The surface this nanobody covers on the 5'-methylthioadenosine/S-adenosylhomocysteine nucleosidase (MtnN) of Buchnera aphidicola subsp. Baizongia pistaciae consists mainly of a helical stretch and two neighbouring loops. The helical part exposes aromatic and aliphatic side chains among polar ones, while the loops are rich in lysine. All structures and outcomes here come from a structure prediction model, so real binding may differ.

Target sequence: MKKEIKKNYRIGIIAALQQEVQILFNKLKNYKINKISNITFYIGNIHNIHVVLAKSGVGKVFSGITCALLLQKYKVKFIINIGSAGSLNKNLKPGSIIIPTNVCYHDVNLTAFGYSIGQIKNCPKTFLSNTLMLKLTEKYLFENKIKYQKKLMISGDIFIDTCEKKSLLKKRFPKAIAVDMEAAAIAHVCYQFNIPILIIKSISDSSDINAADNFKYFINLASKNSSLVTINVLQTLFKNTKNILFDNNNRC

Starting nanobody sequence: EVQLLESGGGEVQPGGSLRLSCAASGFTFSSYWMSWYRQAPGKQREWVSVISSGGSTQYAESVKGRFTISRDNAKNTLYLQMSSLRAEDTAVYYCASHRDLSTGEVYNYDYWGQGTLVTVKP

Backbone model:
């Protein structure tokens, strides 16, 4: 991975909204813009890493299509999903960082056919994030004393904005700490194509009666935080790849 | 070390007023977004108000027009001026800092205070 990332490896970065991609777009060098339908792709470099940044739109279908296009049209070999999420855990407030170890749907129910709640037929119960990239992200967060959580996140095409909806999700998915509308669909596509994924989210609301107002006010803070963690992870990845390649070249 | 220490809670009659303070230390206070939350007995903690590092404010609908959030960056202190208090405002009030990584600070933590009790007697 390290050597291939420097050479011909493209990283796809996907988020739903302009606010969620804007900071990364501002860091993009030698870029071009391509639109396919209502999906915008920004192709360029961040820290000398080839990046395709995508604004997908909200929800499972938009994010799934965007992810498939990143993989098949732009030949992306690694996906980073960024953006905002609602909290299901009282210790997570706006701006908090989440790096989910795994994700699943909260709006899939095939239990009548013997599957677990949230499980799609012929898929695992949850989709896993890439372990190496999780460890690299954790190292950055720990060294900078940035508090974070790494547990289950759930996704569905419902903005969670009532105590009733929140309580139901906590009963069905007691290990879930956060909820969004994209991550499980993106991870599902990555699973189908055997592509590694890293998910970096920041809390914008508490998934309660104030969720919509919190989202409107905190989306810019959440977008900054998720983007800045991502930028630093990319910088760390570039430095590690450069050092390894330099060391190998000196052994002749 | 980061500390958030709330004070100013107490007992008050309906329609009365209280001013809560939150003394902050261990971080660059002026760079943080700051909030008040509250937790009534038997209920989940809920957001009350926020003030950004730039001074803009937002309120939960249940307190809008009755509560005013403010900050004094020179004193590293967050305030909540509460007026027209009602029985449903009875809760433990917490101040909280929000992480903002764009400030460039090495240690950008988010924290909760210990809380201060506000009781509005029927």
């Amino acid at each position: 991975m390290k050597k291939e990332i420097k050479k011909n490896y493209r990283i796809g970065i996907i988020a739903a909204l302009q606010q969620e991609v804007q900071i990364l777009f501002n860091k993009l060098k030698n870029y071009k813009i391509n639109k396919i339908s209502n999906i915008t792709f920004y192709i360029g470099n961040i820290h000398n890493i080839h990046v395709v940044l995508a604004k997908s739109g909200v929800g499972k279908v938009f994010s799934g299509i965007t992810c498939a296009l990143l993989l098949q049209k732009y030949k992306v070999k690694f996906i980073i999903n960024i953006g905002s999420a609602g909290s299901l855990n009282k210790n997570l407030k706006p701006g908090s960082i989440i790096i989910p170890t795994n994700v699943c749907y909260h709006d899939v129910n095939l239990t009548a056919f013997g599957y677990s709640i949230g499980q799609i037929k012929n898929c695992p119960k949850t989709f896993l994030s890439n372990t190496l990239m999780l460890k690299l992200t954790e190292k950055y967060l720990f060294e900078n004393k940035i508090k974070y959580q790494k547990k289950l996140m759930i996704s569905g095409d419902i903005f969670i904005d009532t105590c009733e909806k929140k309580s139901l999700l906590k009963k069905r998915f007691p290990k879930a700490i956060a909820v969004d509308m994209e991550a499980a669909a993106i991870a599902h596509v990555c699973y189908q194509f055997n592509i590694p994924i890293l998910i970096i989210k920041s809390i914008s609301d508490s998934s309660d009666i104030n969720a919509a107002d919190n989202f409107k006010y905190f989306i810019n803070l959440a977008s900054k935080n998720s983007s800045l963690v991502t930028i630093n992870v990319l910088q760390t990845l570039f430095k590690n790849t450069k050092n390894i390649l330099f060391d190998n070249n000196n052994r002749c | 070390e980061v500390q958030l220490l709330e004070s100013g809670g107490g007992e008050v009659q309906p329609g009365g007023s209280l001013r809560l303070s939150c003394a902050a230390s261990g971080f660059t206070f002026s760079s943080y977004w700051m909030s008040w939350y509250r937790q009534a007995p038997g209920k989940q903690r809920e957001w009350v108000s926020v003030i950004s590092s730039g001074g803009s404010t937002q309120y939960a609908e249940s307190v809008k027009g009755r509560f005013t959030i403010s900050r004094d960056n020179a004193k590293n202190t967050l305030y909540l001026q509460m007026s027209s208090l009602r029985a449903e405002d009875t809760a433990v009030y917490y101040c909280a800092s929000h992480r903002d990584l764009s400030t460039g600070e090495v240690y950008n933590y988010d924290y909760w205070g210990q809380g201060t009790l506000v009781t509005v007697k029927p």

Residues are numbered sequentially along each chain, not by an antibody scheme. At the start, the binder's CDR1 and CDR2 gather around the target's helical Y217 and F218. CDR3 stretches from the same helix, where its backbone hydrogen bonds to N225, to the target loops that carry K93 and K145. Framework residues add contacts at the edges. Each step is compared with the working design, the best variant up to that point.

The first step changes W to Y at position 33, in CDR1, where the tryptophan rests against the target's Y217, F218 and L221. The variant scores far above the start and becomes the working design. The tyrosine stays with Y217 and F218 but does not touch L221 in this model. The contacts alone do not explain the gain, though a single ring with a hydroxyl may fit beside the target's aromatic pair more easily than a bulky indole.

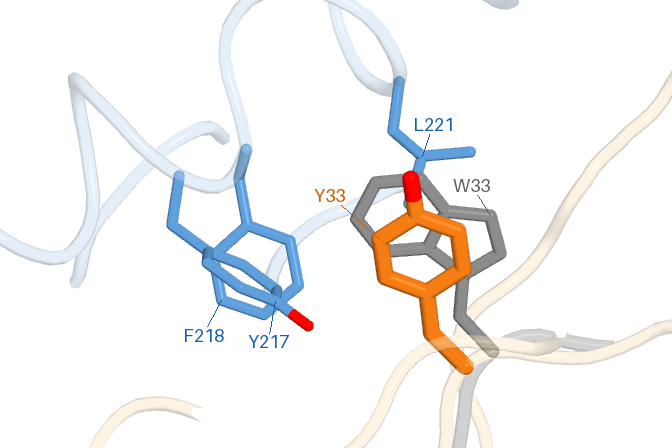
W to Y at position 33, with the old side chain in gray, the new one in orange and the target's Y217, F218 and L221 in blue. Dashes in these pictures mark polar contacts in a single prediction; a bond that most other predictions lack is treated as absent in the text.

Next comes L to V at position 101, in CDR3. The leucine touches the target's I146, N225 and L228, and its backbone hydrogen bonds to N225. The result ranks about level with the working design, so leucine stays. Valine keeps the backbone bond and the contacts with N225 and L228, exchanging I146 for V229, and a few contacts form elsewhere. This hydrophobic patch seems to accept either aliphatic side chain.

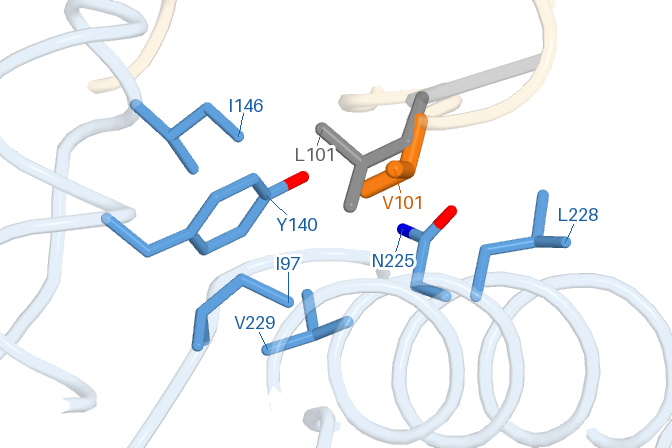
L to V at position 101, among target residues including I146, N225, L228 and V229.

The third step is D to S at position 100, a CDR3 aspartate that lies against the target's L221 and forms a salt bridge with K224. This variant ranks far lower and is set aside. The model no longer places the binder reliably, so there are no new contacts to interpret. Serine is shorter and uncharged, which suggests that the pairing with K224 helps to hold CDR3 on the helix.

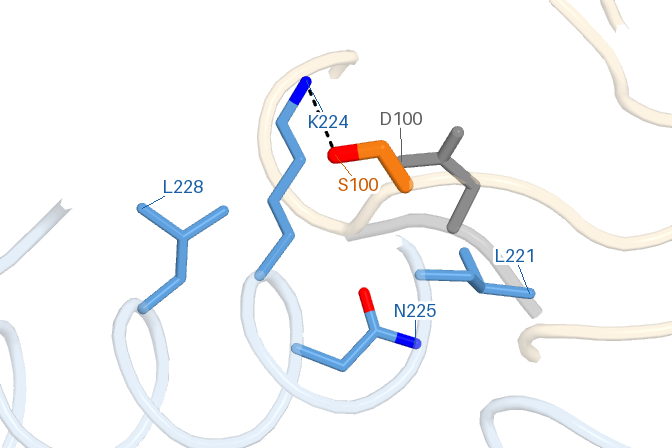
D to S at position 100, with the target's L221, K224, N225 and L228.

Further along CDR3, N to K at position 108 replaces an asparagine that leans on the target's K147. It scores about the same, and the working design is unchanged. The lysine touches I146 and makes a backbone-to-backbone hydrogen bond with K145, while the binder's R99 picks up contacts with K147. A positive charge beside a lysine-rich loop might be expected to cost something, and the added contacts may offset it.

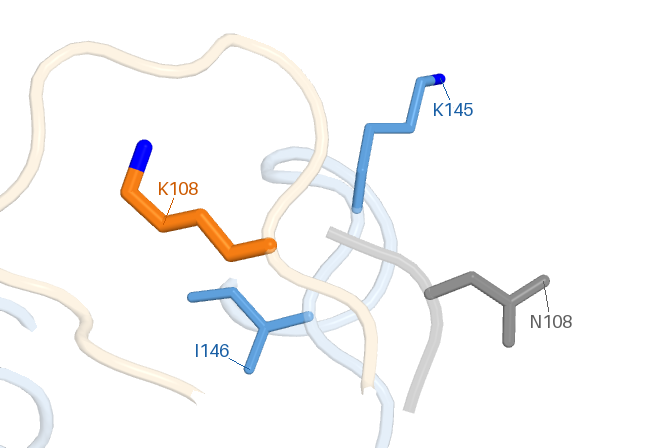
N to K at position 108 near the target's K145 and I146, with the old binder overlaid on the new pose.

In CDR2, the fifth step changes S to N at position 56, where the serine's backbone hydrogen bonds to the target's Y217. The variant scores far below the working design and is dropped. Its position on the target is uncertain. Asparagine has the same backbone atoms to offer, so the trouble may be that its larger side chain crowds the site or alters the turn that presents them.

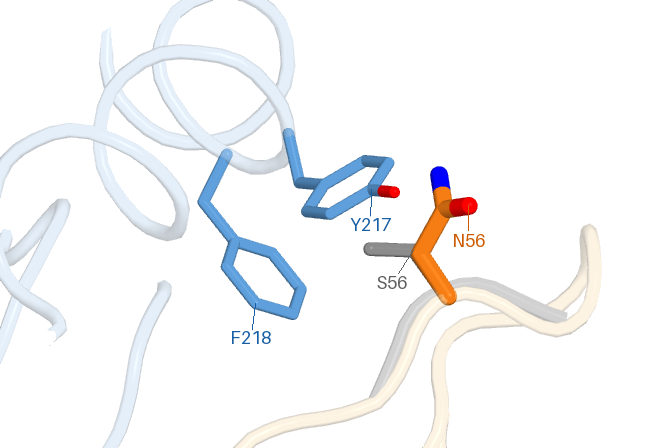
S to N at position 56 with the target's Y217 and F218, the old binder superimposed on the new pose.

Step six is Y to H at position 33, exchanging the CDR1 ring that sits against the target's Y217 and F218. Histidine ranks far lower, and tyrosine is kept. No dependable arrangement of the complex emerges. With tryptophan also well behind tyrosine, an aromatic ring alone is evidently not enough: histidine is probably too small and polar for this patch, and tryptophan perhaps too large.

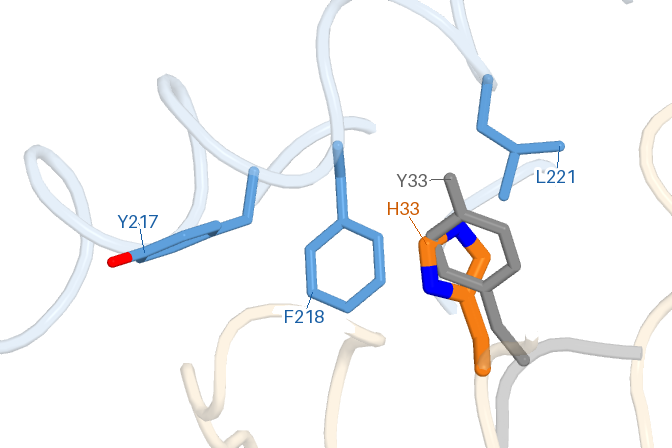
Y to H at position 33, with the target's Y217, F218 and L221.

The seventh step makes the change N to D at position 108, again replacing the CDR3 asparagine in contact with the target's K147. It scores above the working design and is carried forward alongside Y33. The aspartate still touches K147, hydrogen bonds to that residue's backbone, and pairs its own backbone with that of K145. Lysine made the K145 bond too without a gain, so the benefit more likely comes from the bond to K147, perhaps helped by a negative charge beside a positive loop.

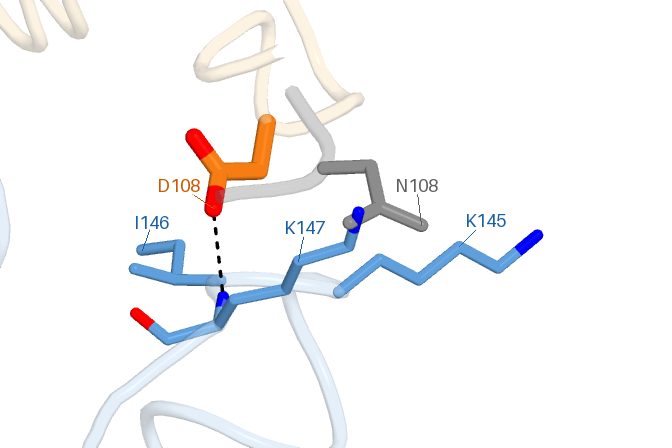
N to D at position 108 beside the target's K145, I146 and K147, with the old binder overlaid on the new pose.

Then comes H to N at position 98. This CDR3 histidine touches the target's K93, P94 and F218 and hydrogen bonds to the backbone of P94. The variant ranks far lower, so histidine remains. The model cannot settle on a placement for the binder. Asparagine can mimic some of histidine's hydrogen bonding, but it lacks the ring that probably lets this residue span the gap between loop and helix.

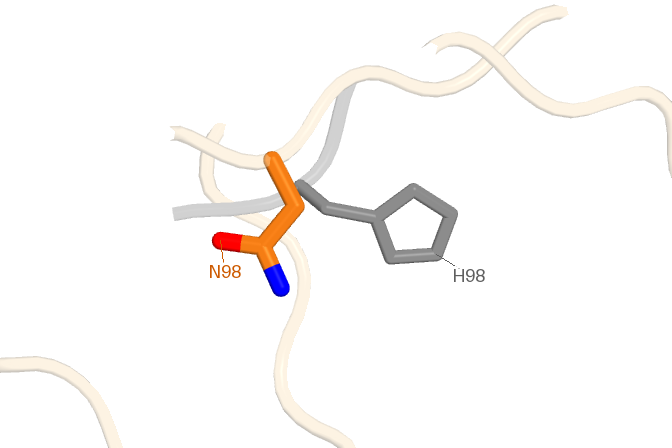
H to N at position 98, with the old binder overlaid on the new pose and no target residue near enough to draw.

Step nine changes T to K at position 57, a CDR2 threonine that only grazes the target's Y217. It scores far below the working design and is not kept. The lysine finds no lasting partner, and the whole binder shifts. Its Y33 leaves the target's Y217 and F218 for a hydrogen bond with K224, its W47 moves from N210 to Y217, and its R45 comes close to the like-charged K93. The threonine may support the shape of CDR2, which would explain how a residue with so little contact can matter.

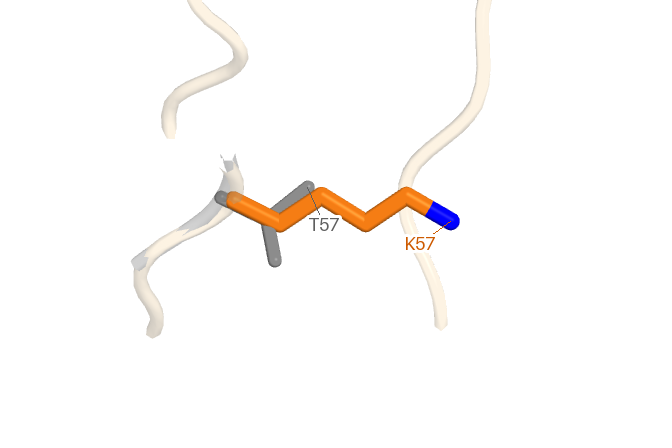
T to K at position 57, with the old binder superimposed on the new pose and no target residue within drawing range.

The tenth step is R to I at position 99, in CDR3. The arginine lies along the target's G95, I97 and I146, hydrogen bonds to the backbone of K147, and bonds to N225 through its own backbone. The two versions rank about equally, and arginine stays in the working design. Isoleucine keeps the N225 bond and touches G95 and S96. Nearby contacts are reshuffled, with the binder's V106 and Y109 gaining some while A96, H98 and D108 lose some. The positive charge appears dispensable here, at least while the backbone bond holds.

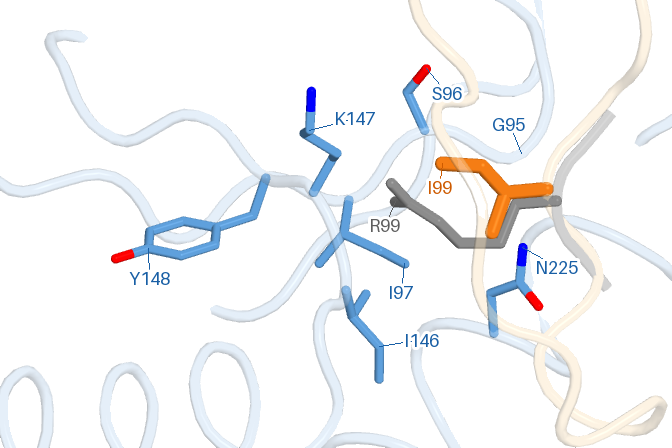
R to I at position 99, among target residues including G95, S96, I97, I146, K147 and N225.

Step eleven applies S to N at position 56 to the working design that now carries D108. The serine's backbone is still hydrogen bonded to the target's Y217. The variant ranks far lower and is discarded. As before, the model gives no trustworthy placement, suggesting that the change in CDR3 does nothing to ease a local constraint in CDR2.

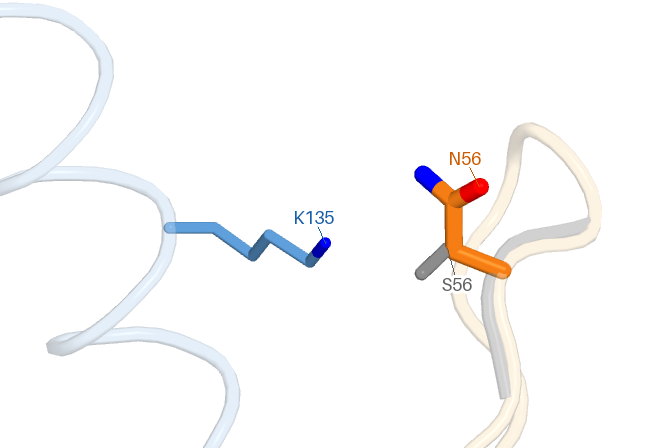
S to N at position 56 with the target's K135, the old binder overlaid on the new pose.

The twelfth step combines Q to N at position 58 with R to Y at position 99. In CDR2, the glutamine rests on the target's Y217. In CDR3, the arginine touches G95, I97 and I146 and makes its hydrogen bonds to K147 and N225. Together the changes score above the working design, and both are adopted. The binder's N58 still meets Y217, while Y99 retains the I146 contact and the backbone bond to N225. Elsewhere, the binder's V106 reaches K145 and its Y109 gains a backbone hydrogen bond to K93 and a contact with K147, though H98 loses touch with K93. CDR3 may sit better across the two target loops, but neither change is tested alone, so neither can take the credit.

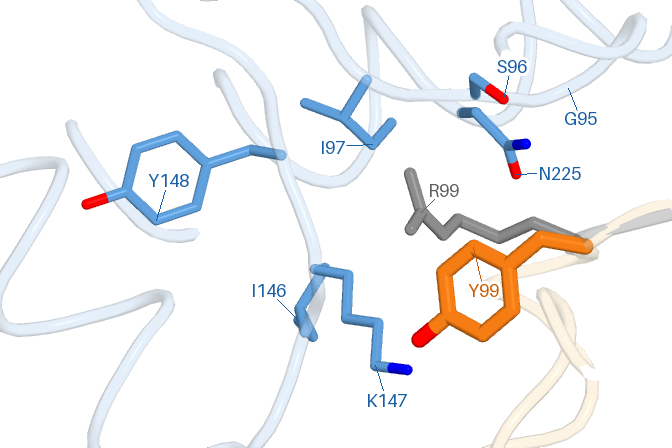
R to Y at position 99, among target residues including G95, I97, I146, K147 and N225.

Step thirteen changes S to A at position 102, where the CDR3 serine touches the target's K224 and hydrogen bonds to it. Alanine scores on a par with serine, which is retained. The new side chain keeps the contact without the hydrogen bond, while the binder's S97 gains a backbone bond to K93 and its Y99 parts from I146. The serine's bond seems to contribute little, as is common where water can take the place of a polar partner.

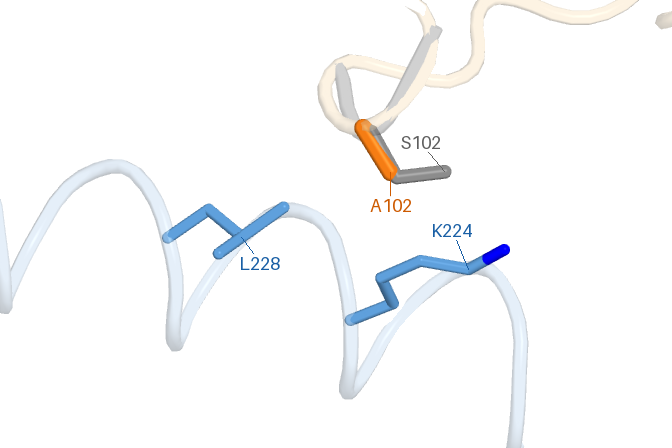
S to A at position 102, with the target's K224 and L228.

Step fourteen, S to V at position 102, replaces the same serine and its hydrogen bond to the target's K224. This variant ranks lower, and serine stays. Valine touches both K224 and L228, and the binder's S97 again bonds to K93, but its Y33 loses contact with L221 and its D110 loses a salt bridge with K93. Since alanine is tolerated, the missing hydroxyl is an unlikely cause. More probably, the branched side chain nudges the binder enough to disturb distant contacts.

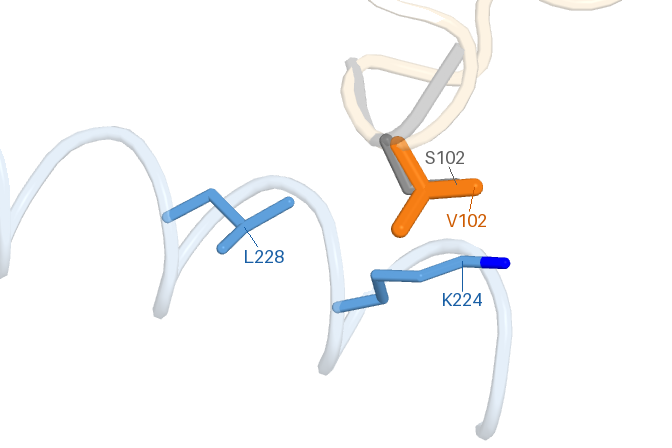
S to V at position 102, with the target's K224 and L228.

The best design of the series is the one from step twelve, which ranks far higher than the start and has a confidently predicted interface. It carries W to Y at position 33, Q to N at position 58, R to Y at position 99 and N to D at position 108.

Final nanobody sequence: EVQLLESGGGEVQPGGSLRLSCAASGFTFSSYYMSWYRQAPGKQREWVSVISSGGSTNYAESVKGRFTISRDNAKNTLYLQMSSLRAEDTAVYYCASHYDLSTGEVYDYDYWGQGTLVTVKP

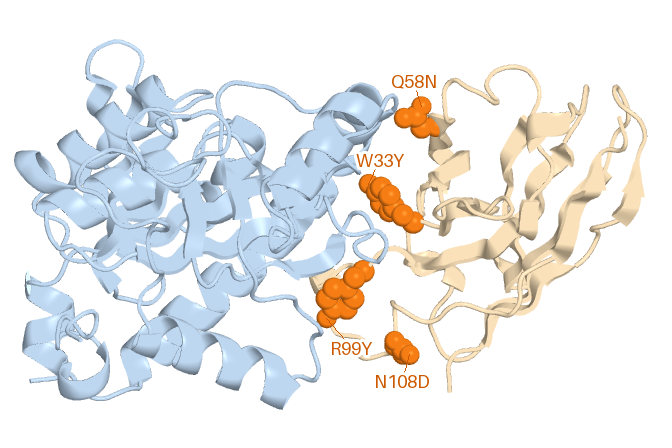
The whole final complex, with the target in pale blue, the binder in pale orange and the side chains that differ from the start as orange spheres.

Around the target's Y217 and F218, the predictions favor a close fit: tyrosine at binder position 33, supported by V50 and N58, with a small serine at 56 and threonine at 57. They also favor histidine at 98, whose ring links the target's F218 to the loop at P94. Further along the helix, binder positions 99 and 101 hold N225 through their backbones and allow more freedom in the side chain. Leucine or valine serves at 101, and arginine, isoleucine or tyrosine at 99, with the top design pairing Y99 with N58.

For the target's lysines, the predictions favor acidic partners. In the final model the binder's D100 pairs with K224, D108 with K147 and D110 with K93, while framework W47 and W112 cover the edges and K64 pairs with the target's D213. The changes to avoid, as far as these predictions go, are tryptophan or histidine at 33, asparagine at 56 or 98, lysine at 57, serine in place of the acid at 100, and the branched bulk of valine at 102, where a small residue fits better.